The site on the ApaG protein of Vibrio atlanticus posed a problem of mixed chemistry. It consisted largely of beta strands, with hydrophobic side chains scattered among hydroxyl groups, accessible backbone and charges of both signs. An antibody covering such a surface has to bury the greasy parts while finding partners for the polar groups it cuts off from water.

The target sequence was: MDISTPCIKCQVHSKYIEEQSEPSKNRYVFAYIITIKNLSKTTVQLMSRSWLITDSNGKQLTIEGDGVVGQQPVIEANDEYTYTSGTVIETPVGVMQGHYVMTDHKGIDFITEVDPFRLAIPNILN

The starting antibody Fv was: VH: QVQLVQSGAEVKKPGASVKVSCKAFGYTFTKYIMHWVRQAPGQGLEWVGWITPGDGETNYAQKFQGRVTMTRDTSISTAYMELSRLRSDDTAVYYCARQPYDNFFFQIWGQGTMVTVSS VL: DIQMTQSPSSVSASVGDRVTIACRASESFDILVNWYQQRPGKAPQLLIYAASNLMSGVPSRFSGSGSGTDFTLTINSLQPEDFATYYCQQLLGYIATFGGGTKLEIK

The predicted pose of the binder on its target:
Amino acid sequence: MDISTPCIKCQVHSKYIEEQSEPSKNRYVFAYIITIKNLSKTTVQLMSRSWLITDSNGKQLTIEGDGVVGQQPVIEANDEYTYTSGTVIETPVGVMQGHYVMTDHKGIDFITEVDPFRLAIPNILN
Amino acid sequence: QVQLVQSGAEVKKPGASVKVSCKAFGYTFTKYIMHWVRQAPGQGLEWVGWITPGDGETNYAQKFQGRVTMTRDTSISTAYMELSRLRSDDTAVYYCARQPYDNFFFQIWGQGTMVTVSS
Amino acid sequence: DIQMTQSPSSVSASVGDRVTIACRASESFDILVNWYQQRPGKAPQLLIYAASNLMSGVPSRFSGSGSGTDFTLTINSLQPEDFATYYCQQLLGYIATFGGGTKLEIK
């Protein structure tokens, strides 16, 4: 029996961009690098993204759109795709989470979840 | 189809004001940042500012502080840029451009609005 | 307060040539530089984001590189349709800064 949502793993590294932030105006700029690994035996394609960003005051930003960084990458079996993006939050700490909608080799859509990751200035406890 | 459609060309005298519109199609207007960029004839691109259509927050380039006002009407998915106290060096094509909150580039642009300031 | 210095301001080249356009930021950034192509009478079009990533549909003869303060756009084997003005841009924290532009004229 083919119980086959393709196995996709996402790794995220985030970084606070101090030089472009203005804490006095509640502007905290973060970059993140996401690597999407296709651990399955078949090709997949990323179709869209959905993000929820929550700052320390509980303010939420939802983001939805086609592709990532203007592309709908095709990721071959046992290959990966890496991209850099970013966002701005109003507090020194926040959390980002969401999912991709992807298409398998048969053209069937599936969801790849991205585990919550922190957006935090350096030296924040917790 | 995602697109931005701007209002038509304007001819103004020095000292007047101009208000350019940018209507969004094919996407949720409040989920993207709207930027304004101008280009004087034969010159480069110059950033004017941005508005976040959801809450109406704005940020203007220092050069335009006090003369530019950016607004929006979310009921018709339209952003506006008003430039007051016009002078001849404000003659330019004015573009709107959309930015996703999670991407640091402008992929979708309006067609541009020519504003001519002459006596 | 970021400045983007772009050079040269114009270049003439022949079809098939390799052309390199430079852009220098006044401060170093971890979020990289974008490149736009603007054809006469048209809005700019995004070619490359984050220094080196080609947008969908951009020919592979275009490439970008650089980090820190120094960035380049290279066109390998120049084609007639590449006649345009090219702009680098830094966009970080929603504040945009453009380079002065490079007009590419094809001989």

Every structure and outcome here was computed, with no binding measurement to back it up. Residues are numbered sequentially along each chain, not by an antibody scheme. H: and L: mark the binder's heavy and light chains, and residues without a prefix belong to the target. Each design was compared with the best one so far, called the working design.

## Design 1: A ring in CDR-L2

With L:M55Y + L:Q90L, the modelled interaction got weaker, and both edits were dropped. L:Tyr55 rested on Gly70 as the methionine had, while L:Leu90 gave up the glutamine's faint contact with Gln20. Farther away, H:Asp102 lost its hydrogen bond to Trp51 and H:Phe104 came off Thr87. The cost may therefore have lain in how the heavy chain was seated.

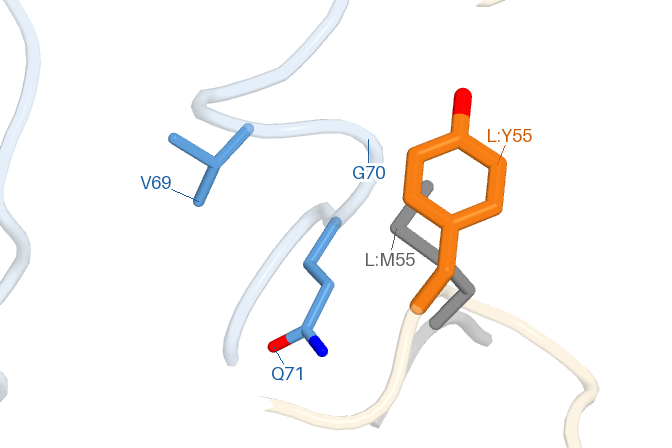
L:M55Y is shown near Val69, Gly70 and Gln71, with the old side chain gray, the new one orange and target residues blue. Dashes in these pictures mark polar contacts in a single prediction; only those that persist from model to model count as bonds in the text.

## Design 2: Reshaping hydrophobic side chains

L:I31V + L:M55L + L:L92I was expected to be a weaker binder than the start and was set aside. L:Val31 still reached Thr84, but L:Leu55 only grazed the Gly70 loop where methionine had packed. L:Ile92 kept Gln20 while losing Ile17 and Val29, and H:Asp102 loosened against Arg49 and Trp51. Even these conservative swaps apparently disturbed the fit.

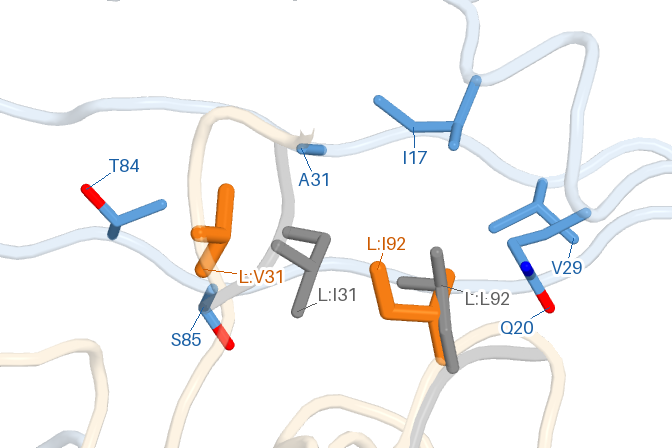
L:L92I and L:I31V are shown with Ile17, Gln20, Val29 and Thr84.

## Design 3: Around Gln20

The modelled interaction got stronger with L:F29L + L:L92I, which became the working design. L:Leu29 largely withdrew from Gln20, where the phenylalanine had packed, and the backbone of neighbouring L:Ser28 gained a hydrogen bond to that glutamine. L:Ile92 held Gln20 and Val29, while L:Leu32 took over Ile17. Removing the ring may have let the loop settle. L:L92I had now appeared in both a loss and a gain, leaving its own effect unclear.

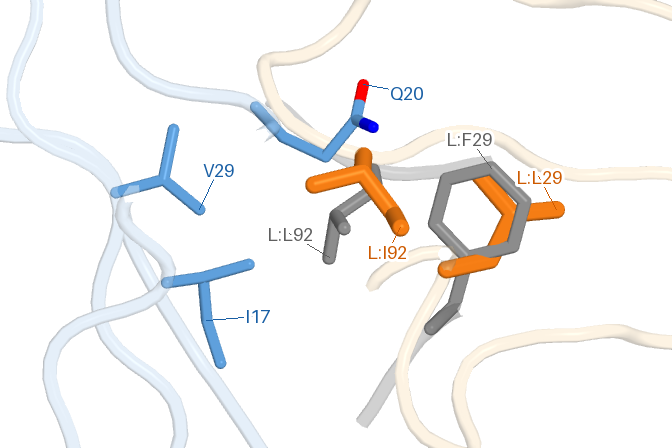
L:L92I and L:F29L appear beside Ile17, Gln20 and Val29.

## Design 4: Arginine in CDR-H3

H:N103R + L:L32F + L:I92L left the modelled interaction about the same and was not kept. L:Phe32 traded Ile17 for Ala31, Thr84 and Ser85, while L:Leu92 lost Val29. H:Arg103 preserved the hydrogen bond to Ser85 and reached the Gly67 backbone, but put a positive charge beside Arg49. Repulsion there may have offset the new packing.

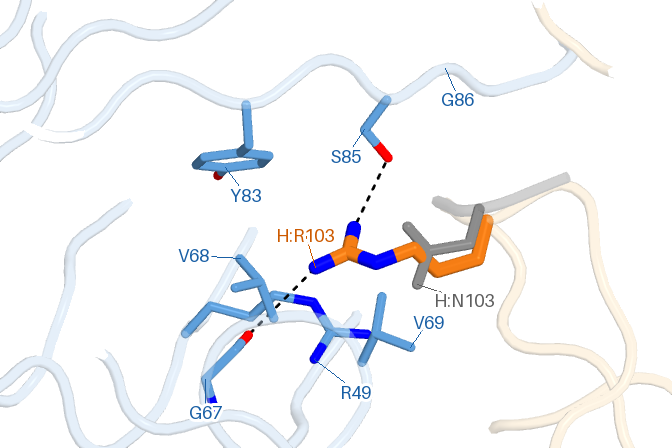
H:N103R is shown among Arg49, Gly67, Val68, Val69 and Ser85.

## Design 5: The first loop of each chain

H:Y32N + L:E27R gave what was expected to be a weaker binder, so the working design stood. H:Tyr32 had hydrogen-bonded to the Glu64 backbone, and the shorter asparagine found no lasting partner. The backbone bond from H:Tyr101 to Thr87 also disappeared. L:Arg27 merely brushed Glu19 and Gln20, as the glutamate had, making the tyrosine's removal the likelier cause.

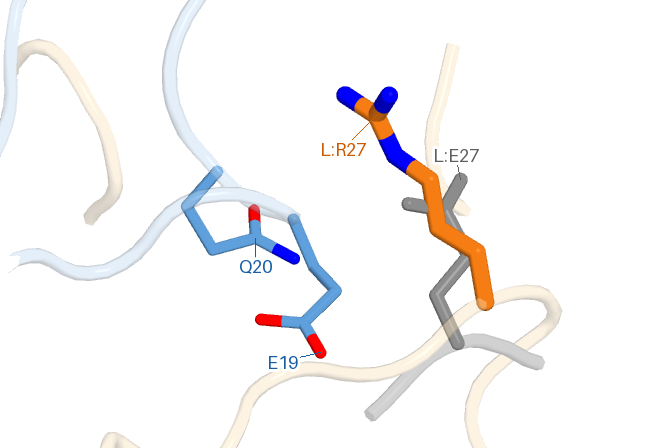
L:E27R is shown next to Glu19 and Gln20.

## Design 6: Heavy positions 33 and 99

The modelled interaction hardly changed with H:I33Y + H:Q99N, and neither edit was retained. Neither position had a steady hold on the target before or after. Nearby, H:Lys31 exchanged its hydrogen bond to Thr62 for a salt bridge with Glu64, part of a reshuffle with no evident net benefit.

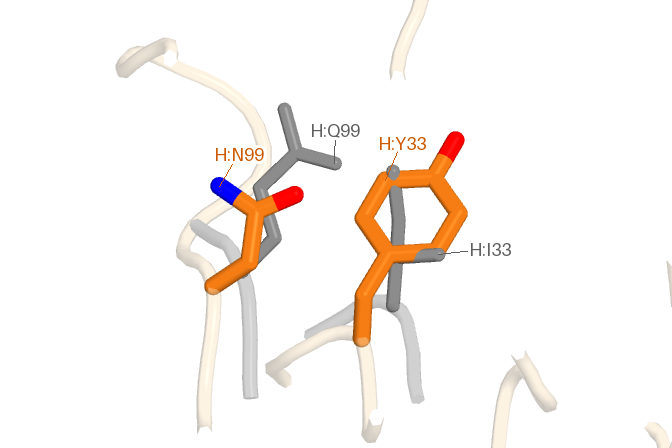
H:I33Y and H:Q99N are shown with no target residue near enough to draw.

## Design 7: Aromatics and a charge reversal

H:E57K + L:D30W + L:L32F was expected to be a stronger binder and became the working design. L:Asp30 had formed a salt bridge with Lys15, whereas the tryptophan lay across Lys15, Ile17, Ala31 and Thr84. Beside it, L:Phe32 left the leucine's contact with Ile17 to cover Ala31, Thr84 and Ser85.

Broad rings can lie well over small side chains on a sheet, which may explain the gain. H:Lys57, where glutamate had made no steady contact, approached the like charge of Lys59. No edit was tested alone, so the credit stayed with the set.

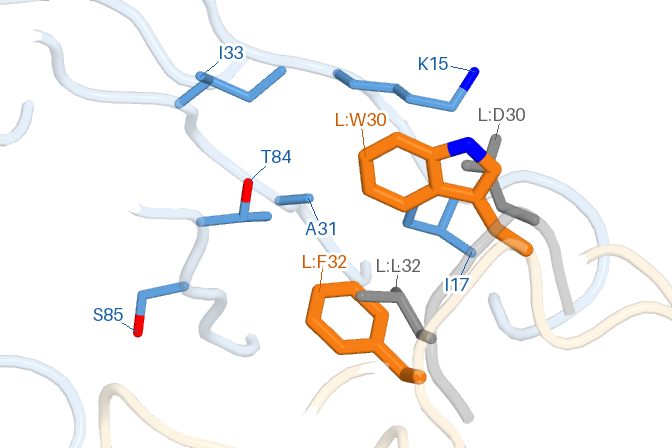
L:D30W and L:L32F are shown against Lys15, Ile17, Ala31, Thr84 and Ser85.

## Design 8: Alanine and threonine in CDR-H3

H:P100A + H:N103T made little difference to the modelled interaction and was not adopted. H:Ala100 skimmed Arg49, like the proline before it. H:Thr103 gave up the asparagine's packing against Val69 and its hydrogen bonds to Ser85 and Gly86. Those contacts were either worth little or balanced by new packing elsewhere.

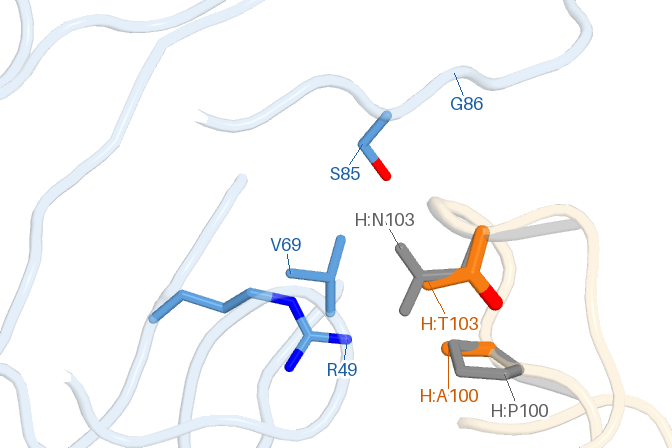
H:N103T and H:P100A appear with Arg49, Val69, Ser85 and Gly86.

## Design 9: Lysine to arginine

H:K31R + H:Q99H was expected to bind about as well as the working design, which stayed in place. Where the lysine had hydrogen-bonded to Thr62, H:Arg31 leaned on that residue and bonded to its backbone, apparently an even trade. H:His99, like the glutamine, had no regular target partner.

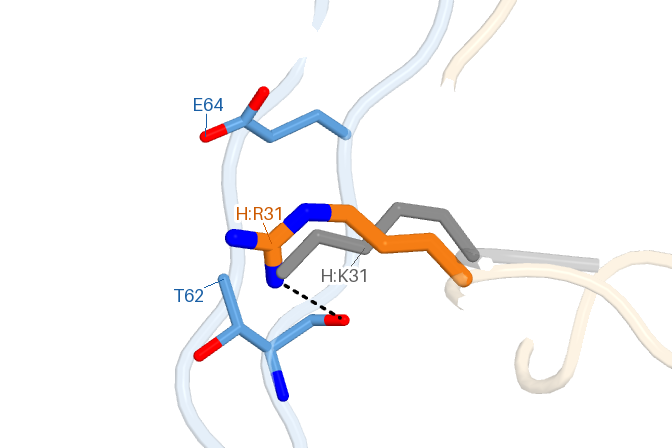
H:K31R is shown beside Thr62 and Glu64.

## Design 10: CDR-H1 and the CDR-L2 region

With H:K31R + L:Y49D + L:S52N, the modelled interaction got slightly stronger, and the edits were carried forward. This time H:Arg31 replaced the lysine's hydrogen bond with packing against Thr62 and Glu64 and a salt bridge to the latter.

In the framework, L:Asp49 lost most of the tyrosine's contact with Val69, and L:Asn52 stayed off the target as serine had. However, L:Asn53 and L:Ser56 gained hydrogen bonds to the backbone of Val69 and Gly70, respectively. Either region could have supplied the small gain.

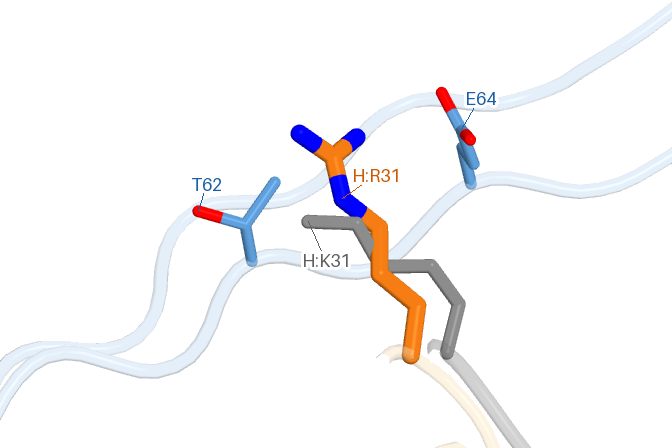
H:K31R is drawn with Thr62 and Glu64.

## Design 11: Tryptophan in CDR-H3

H:D102W + L:F32M + L:Y94V was expected to be a far weaker binder and was discarded. The complex could not be placed reliably, so only the old contacts offered clues.

H:Asp102 had made a salt bridge with Arg49 and a hydrogen bond to Trp51, a pairing that bulky, neutral tryptophan could not reproduce. L:Phe32 had covered the Ala31 patch, and L:Tyr94 had hydrogen-bonded to Thr87 and the Val88 backbone. Disrupting these together probably removed too much support, though the blame could not be divided.

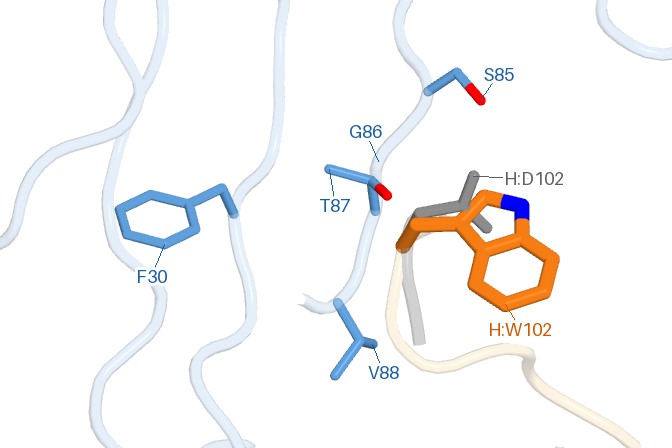
H:D102W is shown near Phe30 and Ser85 through Val88, with the old binder laid onto the new pose.

## Design 12: Recombining CDR-H3 edits

The modelled interaction got slightly stronger with H:Q99H + H:P100A + H:N103T, making it the working design. H:Thr103 exchanged the asparagine's hydrogen bonds to Arg49 and Ser85 for a backbone-to-backbone bond with Gly86. H:His99 remained out of steady contact, and H:Ala100 still only skirted Arg49.

The contacts did not readily explain the gain. These edits had been part of neutral designs 8 and 9, so their combination or the changed background may have mattered.

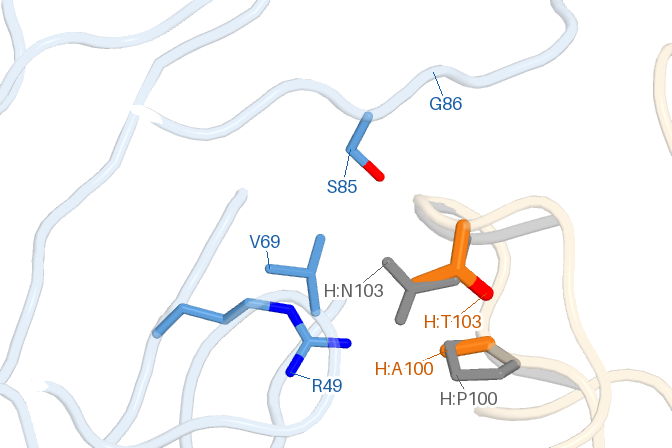
H:N103T and H:P100A are drawn near Arg49, Val69, Ser85 and Gly86.

## Design 13: A histidine and a hydroxyl

After H:K57H + H:F104Y, predicted binding was essentially level, and the edits were left behind. H:Tyr104 kept the ring's packing on Gly86 and Thr87 and added hydrogen bonds to the backbone of Phe30 and Thr87. H:His57 escaped the lysine's closeness to Lys59 but lost its salt bridge with Glu90, and H:Arg31 lost its bridge to Glu64. Gains and losses plausibly cancelled.

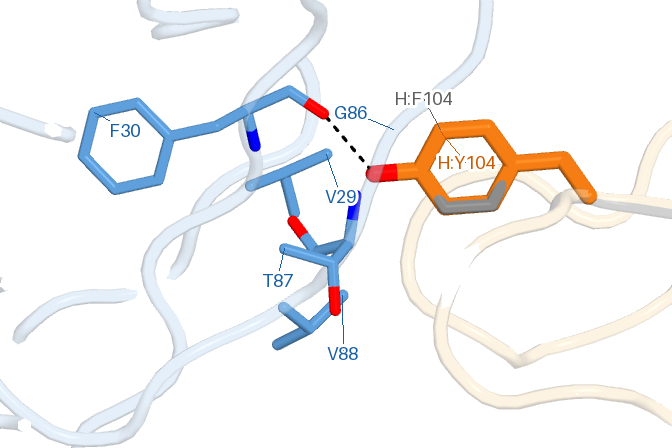
H:F104Y is shown with Val29, Phe30, Gly86, Thr87 and Val88.

## Design 14: More polar side chains

H:T52D + L:W30D + L:L91N was expected to be neither a stronger nor a weaker binder and was not kept. L:Asp30 recovered the Lys15 salt bridge at the cost of the tryptophan's broad packing, while the other edited positions stayed out of contact. This suggested that tryptophan was not essential, and cautioned against crediting it alone for design 7.

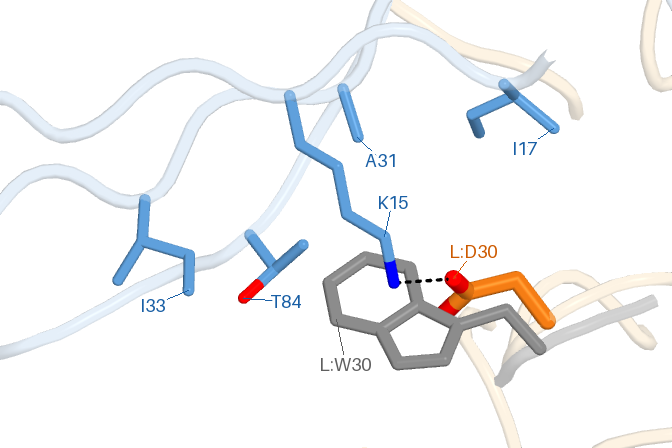
L:W30D is shown against Lys15, Ile17, Ala31, Ile33 and Thr84.

## What the predictions favored

Design 12 was the best overall and was expected to be a far stronger binder than the start. It carried H:K31R + H:E57K + H:Q99H + H:P100A + H:N103T and L:F29L + L:D30W + L:L32F + L:Y49D + L:S52N + L:L92I.

Its sequence was: VH: QVQLVQSGAEVKKPGASVKVSCKAFGYTFTRYIMHWVRQAPGQGLEWVGWITPGDGKTNYAQKFQGRVTMTRDTSISTAYMELSRLRSDDTAVYYCARHAYDTFFFQIWGQGTMVTVSS VL: DIQMTQSPSSVSASVGDRVTIACRASESLWIFVNWYQQRPGKAPQLLIDAANNLMSGVPSRFSGSGSGTDFTLTINSLQPEDFATYYCQQLIGYIATFGGGTKLEIK

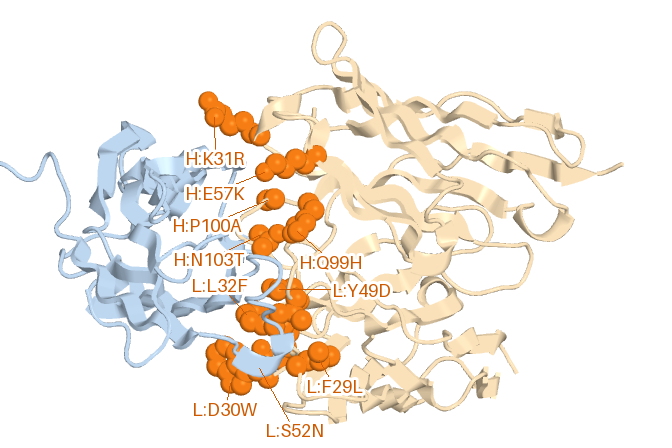
The whole final complex is shown with the target pale blue, the binder pale orange and side chains that differ from the start as orange spheres.

The predictions favored a CDR-H3 with a small acid, H:Asp102, paired with Arg49 and Trp51. Aromatics flanked it: H:Tyr101 on Leu61 and Ile63, H:Phe104 (or tyrosine) on Gly86 and Thr87, and H:Phe105 on Val69. Around Glu64, they favored basic H:Arg31 for the charge and H:Tyr32 for the backbone.

On the light chain, the favored design placed aromatic L:Phe32 over Ala31, Thr84 and Ser85, aliphatic L:Ile92 against Gln20 and Val29, and hydrogen-bonding L:Tyr94 at Thr87 and Val88. Lys15 accepted either L:Trp30 or L:Asp30. The Gly70 loop was met by flexible L:Met55 and hydrogen bonds from its neighbours.

The predictions argued against replacing H:Asp102, L:Phe32 and L:Tyr94 together, shortening H:Tyr32, or putting tyrosine or leucine in place of L:Met55. Each warning came from combined edits, so it applies most firmly to the combination tried.